The target is an archaeal HTH hxlR-type domain-containing protein.

Target sequence: MVTFLEPENFFKKTSDFVAKKHNIAIIRILLKSEQGLGFNAIMKQVSPITPRMLSTRLAELEKEQLIQKNLVLGDKPKVEYRTLPKAIGLSKAISELEKWGKKEL

Starting nanobody, numbered sequentially along the chain: QVQLQESGGGLEQPGGSLRLSCATSGVTFTFDFMGWYRQAPGKQRELVATFISERRTYYADFVEGRFTISRDNAKNTVYLQMNGLRPEDTAVYYCHALRVSRDGYTSNNYWGQGTQVTVSS

Here is the predicted structure of the unmutated complex.
């Protein structure tokens, strides 16, 4: 028996998240990175995107606890973004979307 | 104008304790990272302890479990509890904060004026 999460609007929340421009693209590139990525590296890989739009999306993804900023220590400290465990659960879903798109689009 | 001001330094005996605080003013945002550095006479400034994510911390090897960093994000304040003080801990201690700019292009670094910690030999 398949039960949808209609009473709590989980389908709508999931659909809105997936459809929001850049969300899935940002998470995908960060999941593929064994090390975090800096702001400019993310912007190049998700291009076209404006710096303001990327900054907004990163802040929203952080608020949802899907990614976090990390301070990378060294001669000159720098800021990178990495996925949190909550985002790892999206890896298979993203892969299945890619398979479907390759076949049907 | 953003200002960071350390307090809590002073003269202490070996094995003693001090608690450093870093007050901030002129700030309408929460810093992304905060930490502590120190500089002894004739030496380069070195990292003591810092937050490297929301909840993860880094401590330099010389700390050897004696210091604990903590922060209060609501007050934009960072603390350093220093226990088991040794003469080699004598230095000026600086508060450091970092904020990623709103457009994401740059990170802004903020430094305090420093507070002297002296541990008698």
């Amino acid at each position: 028996m398949v039960t949808f999460l209609e009473p709590e609007n989980f389908f709508k929340k999931t659909s809105d998240f997936v459809a929001k421009k850049h969300n899935i693209a940002i998470i995908r590139i960060l999941l593929k990175s064994e090390q975090g990525l800096g702001f400019n590296a993310i912007m190049k890989q998700v291009s076209p995107i404006t710096p303001r739009m990327l900054s907004t999306r990163l802040a929203e993804l952080e608020k949802e606890q899907l990614i976090q900023k990390n301070l990378v220590l060294g001669d000159k400290p720098k800021v990178e973004y990495r996925t949190l465990p909550k985002a790892i659960g999206l890896s298979k879903a993203i892969s299945e979307l890619e398979k479907w798109g390759k076949k049907e689009l | 104008q953003v200002q960071l001001q350390e307090s809590g330094g002073g003269l202490e005996q070996p094995g003693g304790s001090l608690r450093l605080s870093c007050a901030t003013s002129g700030v309408t945002f929460t810093f992304d990272f905060m930490g502590w550095y120190r500089q002894a006479p004739g030496k380069q400034r070195e990292l003591v302890a810092t937050f490297i994510s929301e909840r993860r911390t880094y401590y330099a090897d010389f700390v050897e479990g004696r210091f604990t960093i903590s922060r209060d994000n609501a007050k934009n304040t960072v603390y350093l509890q220093m226990n088991g003080l040794r003469p080699e801990d004598t230095a000026v201690y600086y508060c450091h904060a970092l904020r990623v700019s709103r457009d994401g292009y740059t990170s802004n670094n903020y430094w305090g004026q420093g507070t002297q910690v002296t541990v008698s030999s």

All structures and binding effects described here are computed, not measured.

Problem: In the nanobody's CDR1, Phe33 packs against the target's Lys69, Asn70, Leu71 and Val79, while Tyr105 in CDR3 lies against the target's Met43 and Pro51. What do the swaps F33L and Y105L do?

Solution: Predicted affinity is much lower, and the model cannot place the mutant reliably. Leucine keeps the hydrophobic character but lacks a broad, flat ring, so either site may be underfilled. The starting design remains the template.

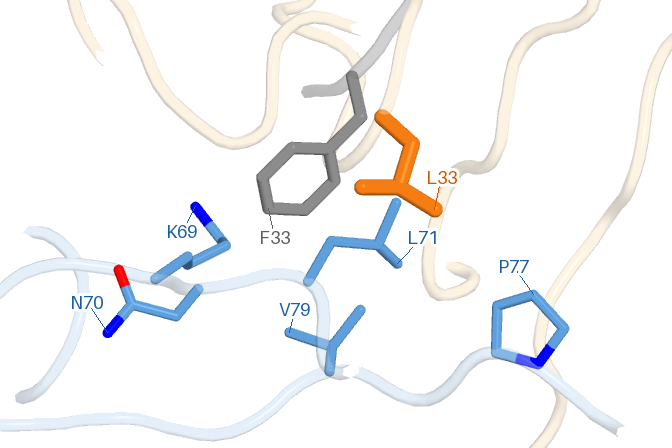
F33L on the earlier pose beside target Lys69, Asn70, Leu71 and Val79, with the old side chain gray, the new one orange and target residues blue. Throughout, dashed lines are the polar contacts of just the one model drawn; some don't hold up in repeat predictions, and the text doesn't count them.

Problem: The binder's Asp32 forms a salt bridge with target Lys69. In CDR3, Leu98 grazes target Leu71 and Val79, and Gly104 grazes Phe39 and Ser55. How does D32W, L98F, G104Y and Y105L fare?

Solution: This is a large predicted loss, with no dependable pose. Tryptophan cannot form the salt bridge, and added rings may crowd the loop, but the effects cannot be separated.

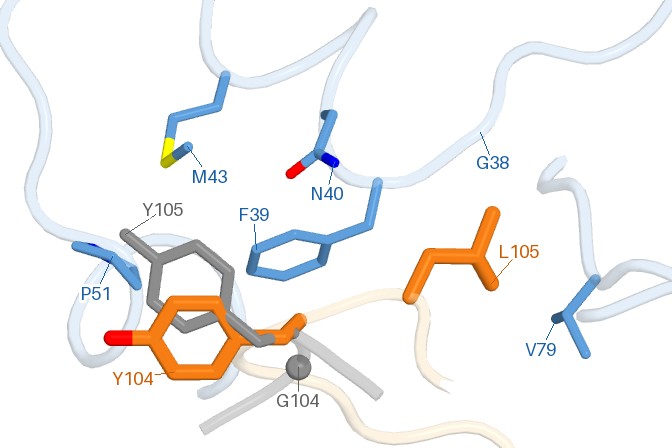
Y105L and G104Y on the earlier pose, near target Phe39, Met43 and Pro51.

Problem: In CDR3, Arg102 makes a backbone hydrogen bond to target Ser55, and Ser107 only brushes Val79. What follows from R102E and S107I?

Solution: Predicted binding is stronger, and this mutant becomes the template. Glu102 keeps the hydrogen bond and Ile107 packs against Val79, although Tyr105 leaves Pro51. Isoleucine plausibly suits its hydrophobic neighbor better than serine, and a negative charge may be welcome near the target's Arg52. Either swap could be responsible.

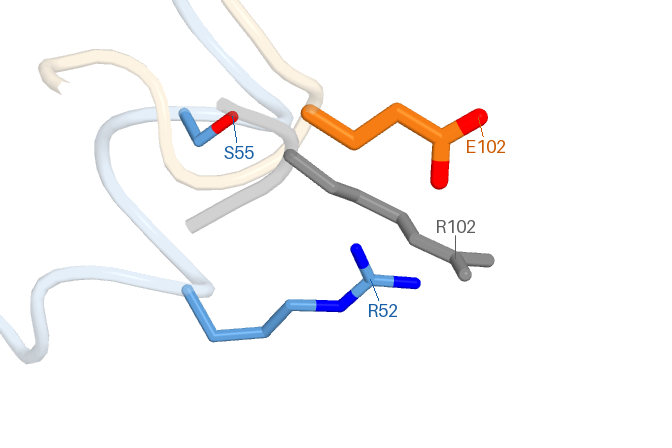
R102E beside target Arg52 and Ser55.

Problem: Val100 in CDR3 rests on target Lys69 and Val79, which Phe33 also contacts. What happens with F33M and V100Y?

Solution: The mutant is far less likely to bind, by the model, and has no convincing placement. Exchanging a rigid ring for a flexible chain, and a compact residue for a bulky one, may spoil the fit around these target strands.

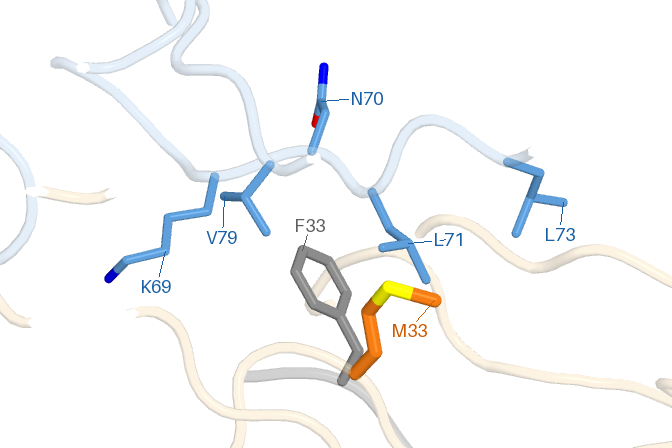
F33M on the earlier pose, with target Lys69, Asn70, Leu71 and Val79.

Problem: Thr50 in CDR2 packs against target Leu73, and Phe33 covers nearby Leu71. What is the effect of F33L with T50P?

Solution: The pair is predicted to be very damaging, and no trustworthy complex emerges. Besides the missing ring, proline removes a backbone NH and could distort the nanobody strand that supports CDR2.

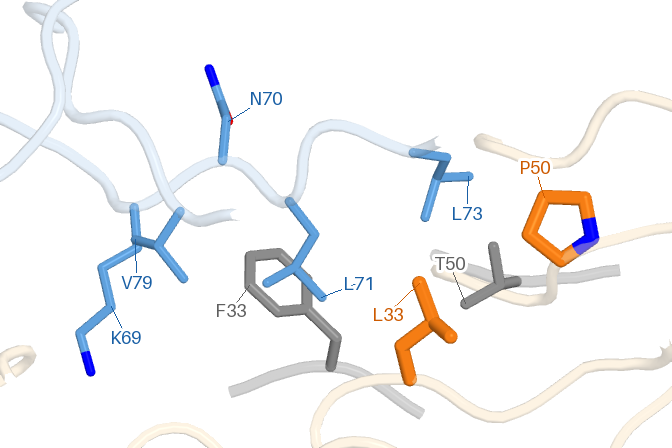
F33L and T50P near target Lys69, Leu71 and Leu73.

Problem: In the template, Glu102 bonds to target Ser55, Asp103 lightly touches Phe39, Pro51 and Ser55, and Tyr105 now leans on Phe39. With Phe33 also changed, what comes of F33R, E102V, D103S and Y105W?

Solution: Predicted affinity falls sharply, and the binding position is uncertain. Arginine would bring a positive charge to a largely hydrophobic patch beside target Lys69, while CDR3 loses acidic groups. Both could contribute.

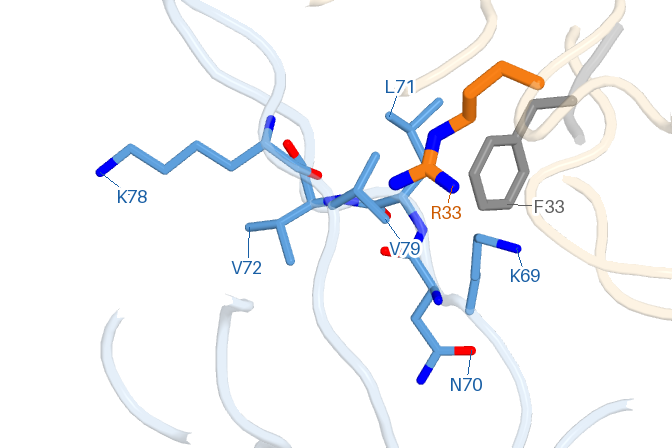
F33R on the earlier pose, among target Lys69, Asn70, Leu71 and Val79.

Problem: In CDR2, Ser53 skims the target strand from Gln68 to Asn70, and Tyr58 packs against Leu73. How do S53D and Y58M affect the complex?

Solution: Predicted binding is much weaker, and the nanobody shifts. Asp53 has no lasting contact, and Met58 merely grazes Leu71. The binder's Tyr37, His96 and Leu98 meet target Pro77, but Thr50 leaves Leu73, and Ile52 loses its packing and backbone-to-backbone hydrogen bond with Leu71. The new packing apparently cannot replace that CDR2 anchor.

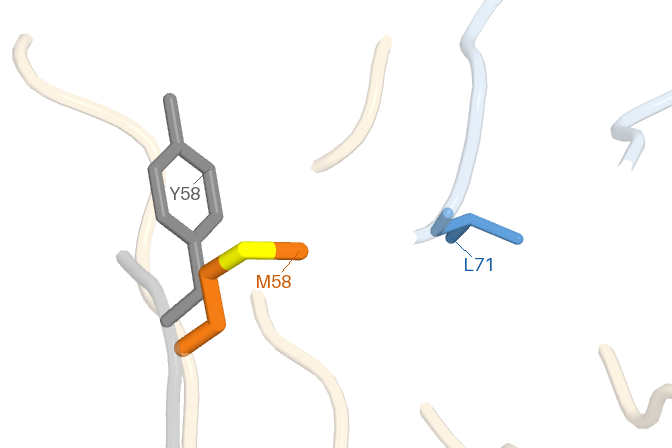
Y58M and target Leu71, with the old binder laid onto the new pose.

Problem: The binder's Ser53 and Glu54 sit loosely by target Gln68, Arg55 has no regular partner, and Val100 contacts Lys69 and Val79. What do S53D, E54D, R55G and V100E do?

Solution: Predicted affinity is lower, so the template stays. Asp53 packs against Gln68, Glu100 packs against Phe39 and Val79 and hydrogen-bonds to target Tyr81, and Ile107 reaches Lys78. Thr50 loses Leu73. These contacts do not readily explain the loss, though the more acidic, more flexible CDR2 may be the cost.

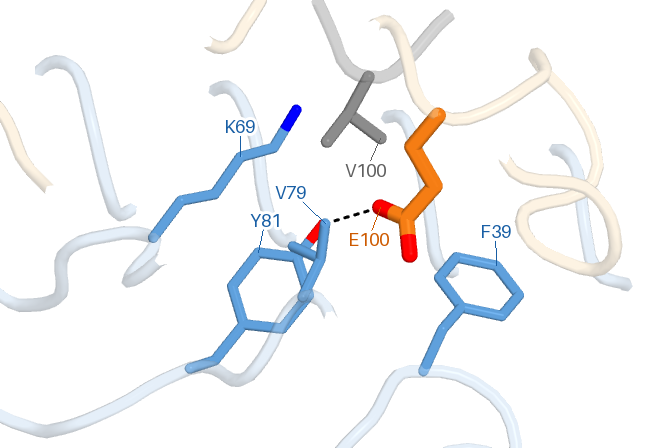
V100E with target Phe39, Lys69, Val79 and Tyr81.

Problem: The binder's Phe33 and Ser53 both meet target Lys69 and Asn70, the serine only faintly. What if F33L and S53D are combined?

Solution: A large predicted loss results, without a reliable pose. Disturbing the same target strand from both CDR1 and CDR2 may leave it poorly held.

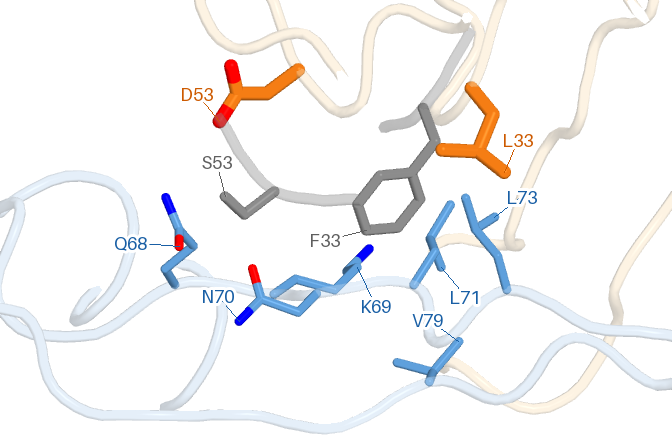
F33L and S53D along target Gln68 to Leu71.

Problem: Ser53 brushes the target strand at Lys69, Val100 packs on that lysine and Val79, Glu102 bonds to Ser55, and Tyr105 touches Phe39. How does S53G, V100T, E102Y and Y105F compare?

Solution: By the model, binding is far less likely, and no clear pose is found. Threonine resembles valine in shape but brings a hydroxyl to a packing site, and tyrosine removes the charge at 102. The cause remains unresolved.

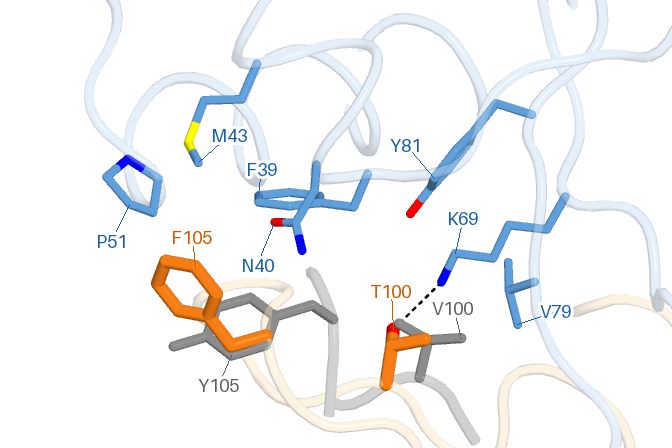
V100T and Y105F near target Phe39, Lys69 and Val79.

Problem: Val100 lies against target Lys69 and Val79, whereas Asn109, late in CDR3, has no consistent contact. What is the result of V100E and N109Q?

Solution: The pair is predicted to be advantageous and is carried into the template. Glu100 retains Val79 and hydrogen-bonds to Tyr81, while Gln109 just reaches Pro77. Leu98 gains packing on Pro77 and Ile107 on Lys78, though Thr50 leaves Leu73. Broader CDR3 contact may explain the gain. It also suggests that the CDR2 swaps hurt the earlier V100E mutant, although N109Q differs too.

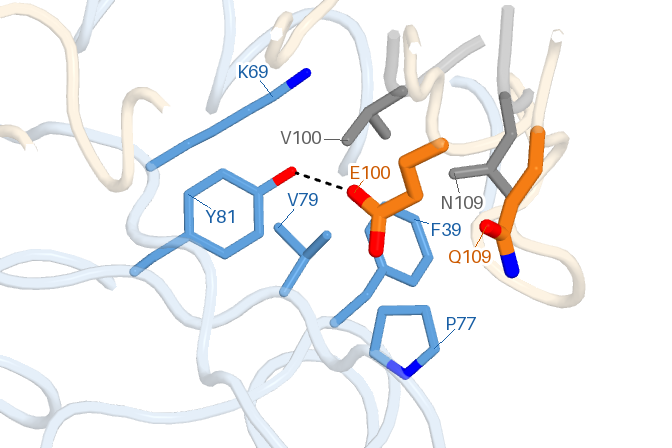
V100E and N109Q with target Pro77, Val79 and Tyr81.

Problem: Asp32 pairs with target Lys69, Phe33 covers Leu71 and its neighbors, Tyr58 contacts Leu73, and Ile107 now spans Pro77 to Val79. What do D32Y, F33L, Y58F and I107L bring?

Solution: Predicted binding weakens greatly, and the model settles on no firm arrangement. Y58F and I107L are chemically mild, so losing the salt bridge and the Phe33 ring is the more plausible explanation.

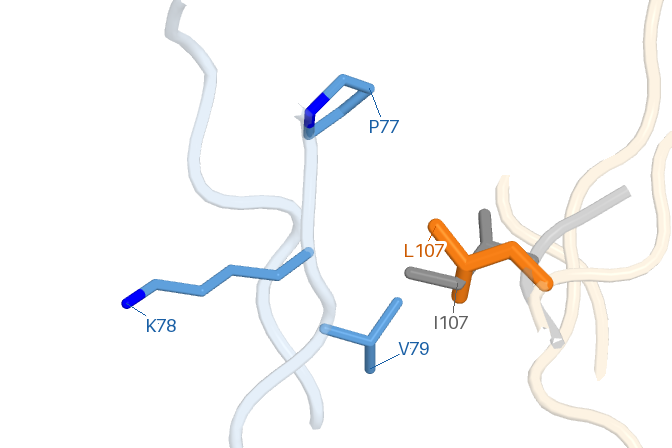
I107L beside target Pro77, Lys78 and Val79.

Problem: In CDR3, Glu100 contacts target Val79 and Tyr81, Ser101 has no stable partner, Asp103 grazes Phe39 and Pro51, and Tyr105 now rests on Asn40. What happens with E100V, S101P, D103E and Y105D?

Solution: There is a predicted gain, making this the new template. Val100 returns to Lys69 and Val79, and the longer Glu103 packs against Phe39 and Pro51. Asp105 hydrogen-bonds to the backbone of Phe39 and Asn40 and to the Asn40 side chain. A small carboxylate probably suits this start of a helix, where backbone NH groups are exposed. Pro101 makes no steady contact but may stiffen the loop. Together the swaps outweigh lost packing of Asp32 on Lys69 and Leu98 on Pro77.

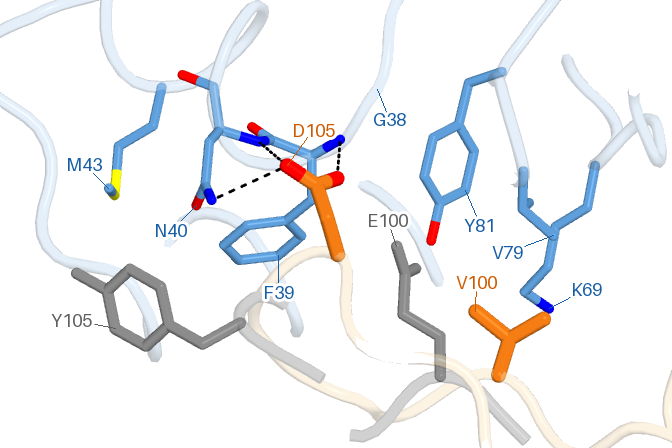
E100V and Y105D with target Phe39, Asn40, Lys69, Val79 and Tyr81.

Problem: Glu102 bonds to target Ser55, and Asp105 to Phe39 and Asn40. What do E102R and D105Y, both returns to starting residues, do?

Solution: Predicted affinity is lower. Arg102 keeps the backbone bond, and Asp32 again packs on Lys69. Tyr105 gives up the hydrogen bonds and packs against Phe39 and Pro51, which Glu103 loses. This supports the acidic pair, without showing which member matters more.

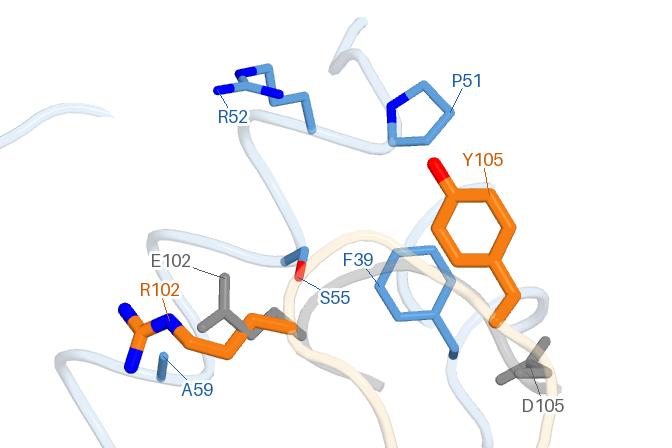
D105Y and E102R near target Phe39, Pro51, Arg52 and Ser55, with the old binder laid onto the new pose.

Problem: Tyr58 packs against target Leu73, Leu98 against Leu71, and Val100 against Lys69 and Val79, while Glu102 bonds to Ser55. How does Y58K, L98Y, V100A and E102Y fare?

Solution: The combination is predicted to be severely damaging. Every swapped position keeps its partners, with Tyr98 adding Pro77 and Tyr102 packing on Ser55. Framework Leu47 loses Leu73, however, and Ile107 loses Lys78. The contacts hardly explain so large a drop, though thinner packing and lost negative charge may contribute.

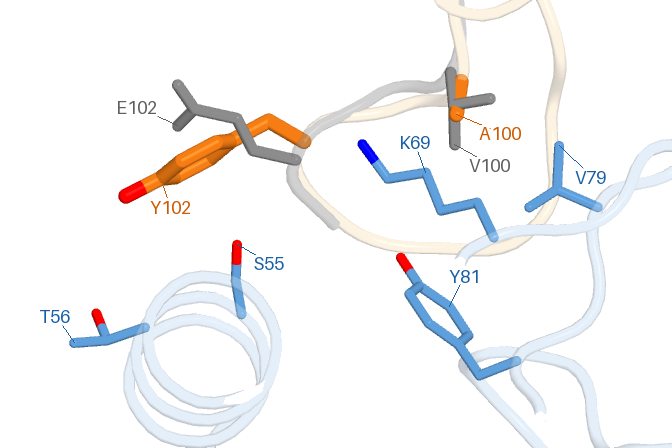
V100A and E102Y near target Ser55, Lys69 and Val79.

Problem: Phe33 covers target Lys69 to Leu71, Glu54 brushes Gln68, Glu103 packs against Phe39 and Pro51, and Asp105 bonds to Phe39 and Asn40. What follows from F33L, E54Q, E103V and D105W?

Solution: Predicted binding is far weaker, and the nanobody moves. Leu33 slides to Leu71 and Leu73, Gln54 and Val103 have no steady contact, and Trp105 trades hydrogen bonds for packing on Phe39, Pro51 and Ser55. Framework Tyr37 and Leu47 reach the target loop at Gly74 and Asp75, but the Asp32 salt bridge and Ile52's hold on Leu71 disappear. Losing several anchors at once is the likely cause.

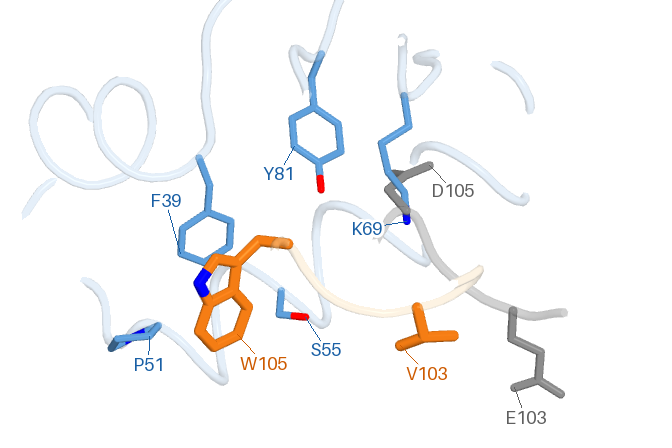
D105W and E103V near target Phe39, Pro51 and Ser55, with the old binder laid onto the new pose.

The best design overall carries S101P, R102E, D103E, Y105D, S107I and N109Q. Its predicted binding is much stronger than that of the starting nanobody, and its modelled interface is moderately confident.

Final sequence: QVQLQESGGGLEQPGGSLRLSCATSGVTFTFDFMGWYRQAPGKQRELVATFISERRTYYADFVEGRFTISRDNAKNTVYLQMNGLRPEDTAVYYCHALRVPEEGDTINQYWGQGTQVTVSS

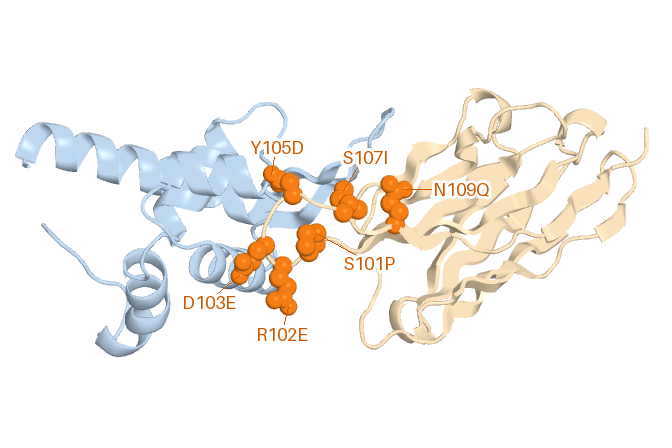
The whole final complex, with the target pale blue, the binder pale orange and side chains that differ from the start as orange spheres.

Along the target's Lys69 to Leu73, the predictions favor a binder with acidic Asp32 for the salt bridge, aromatic Phe33 for packing, and Ile52 paired through its backbone with Leu71. The binder's Leu47, Thr50 and Tyr58 enclose Leu73, while Leu98 helps cover Leu71. Near target Val79, hydrophobic Ile107 and compact Val100 fit well, although glutamate at 100 also appears workable. Facing the target helices, the predictions favor an acidic CDR3, with Glu102 by Ser55, Glu103 against Phe39 and Pro51, and Asp105 hydrogen-bonding at Phe39 and Asn40.

They disfavor replacing that aspartate with a bulky ring, or altering Asp32, Phe33, Ser53 or Tyr58. Every mutant that replaces Phe33 shows a large predicted loss, but since no swap is tested alone, each preference remains an inference.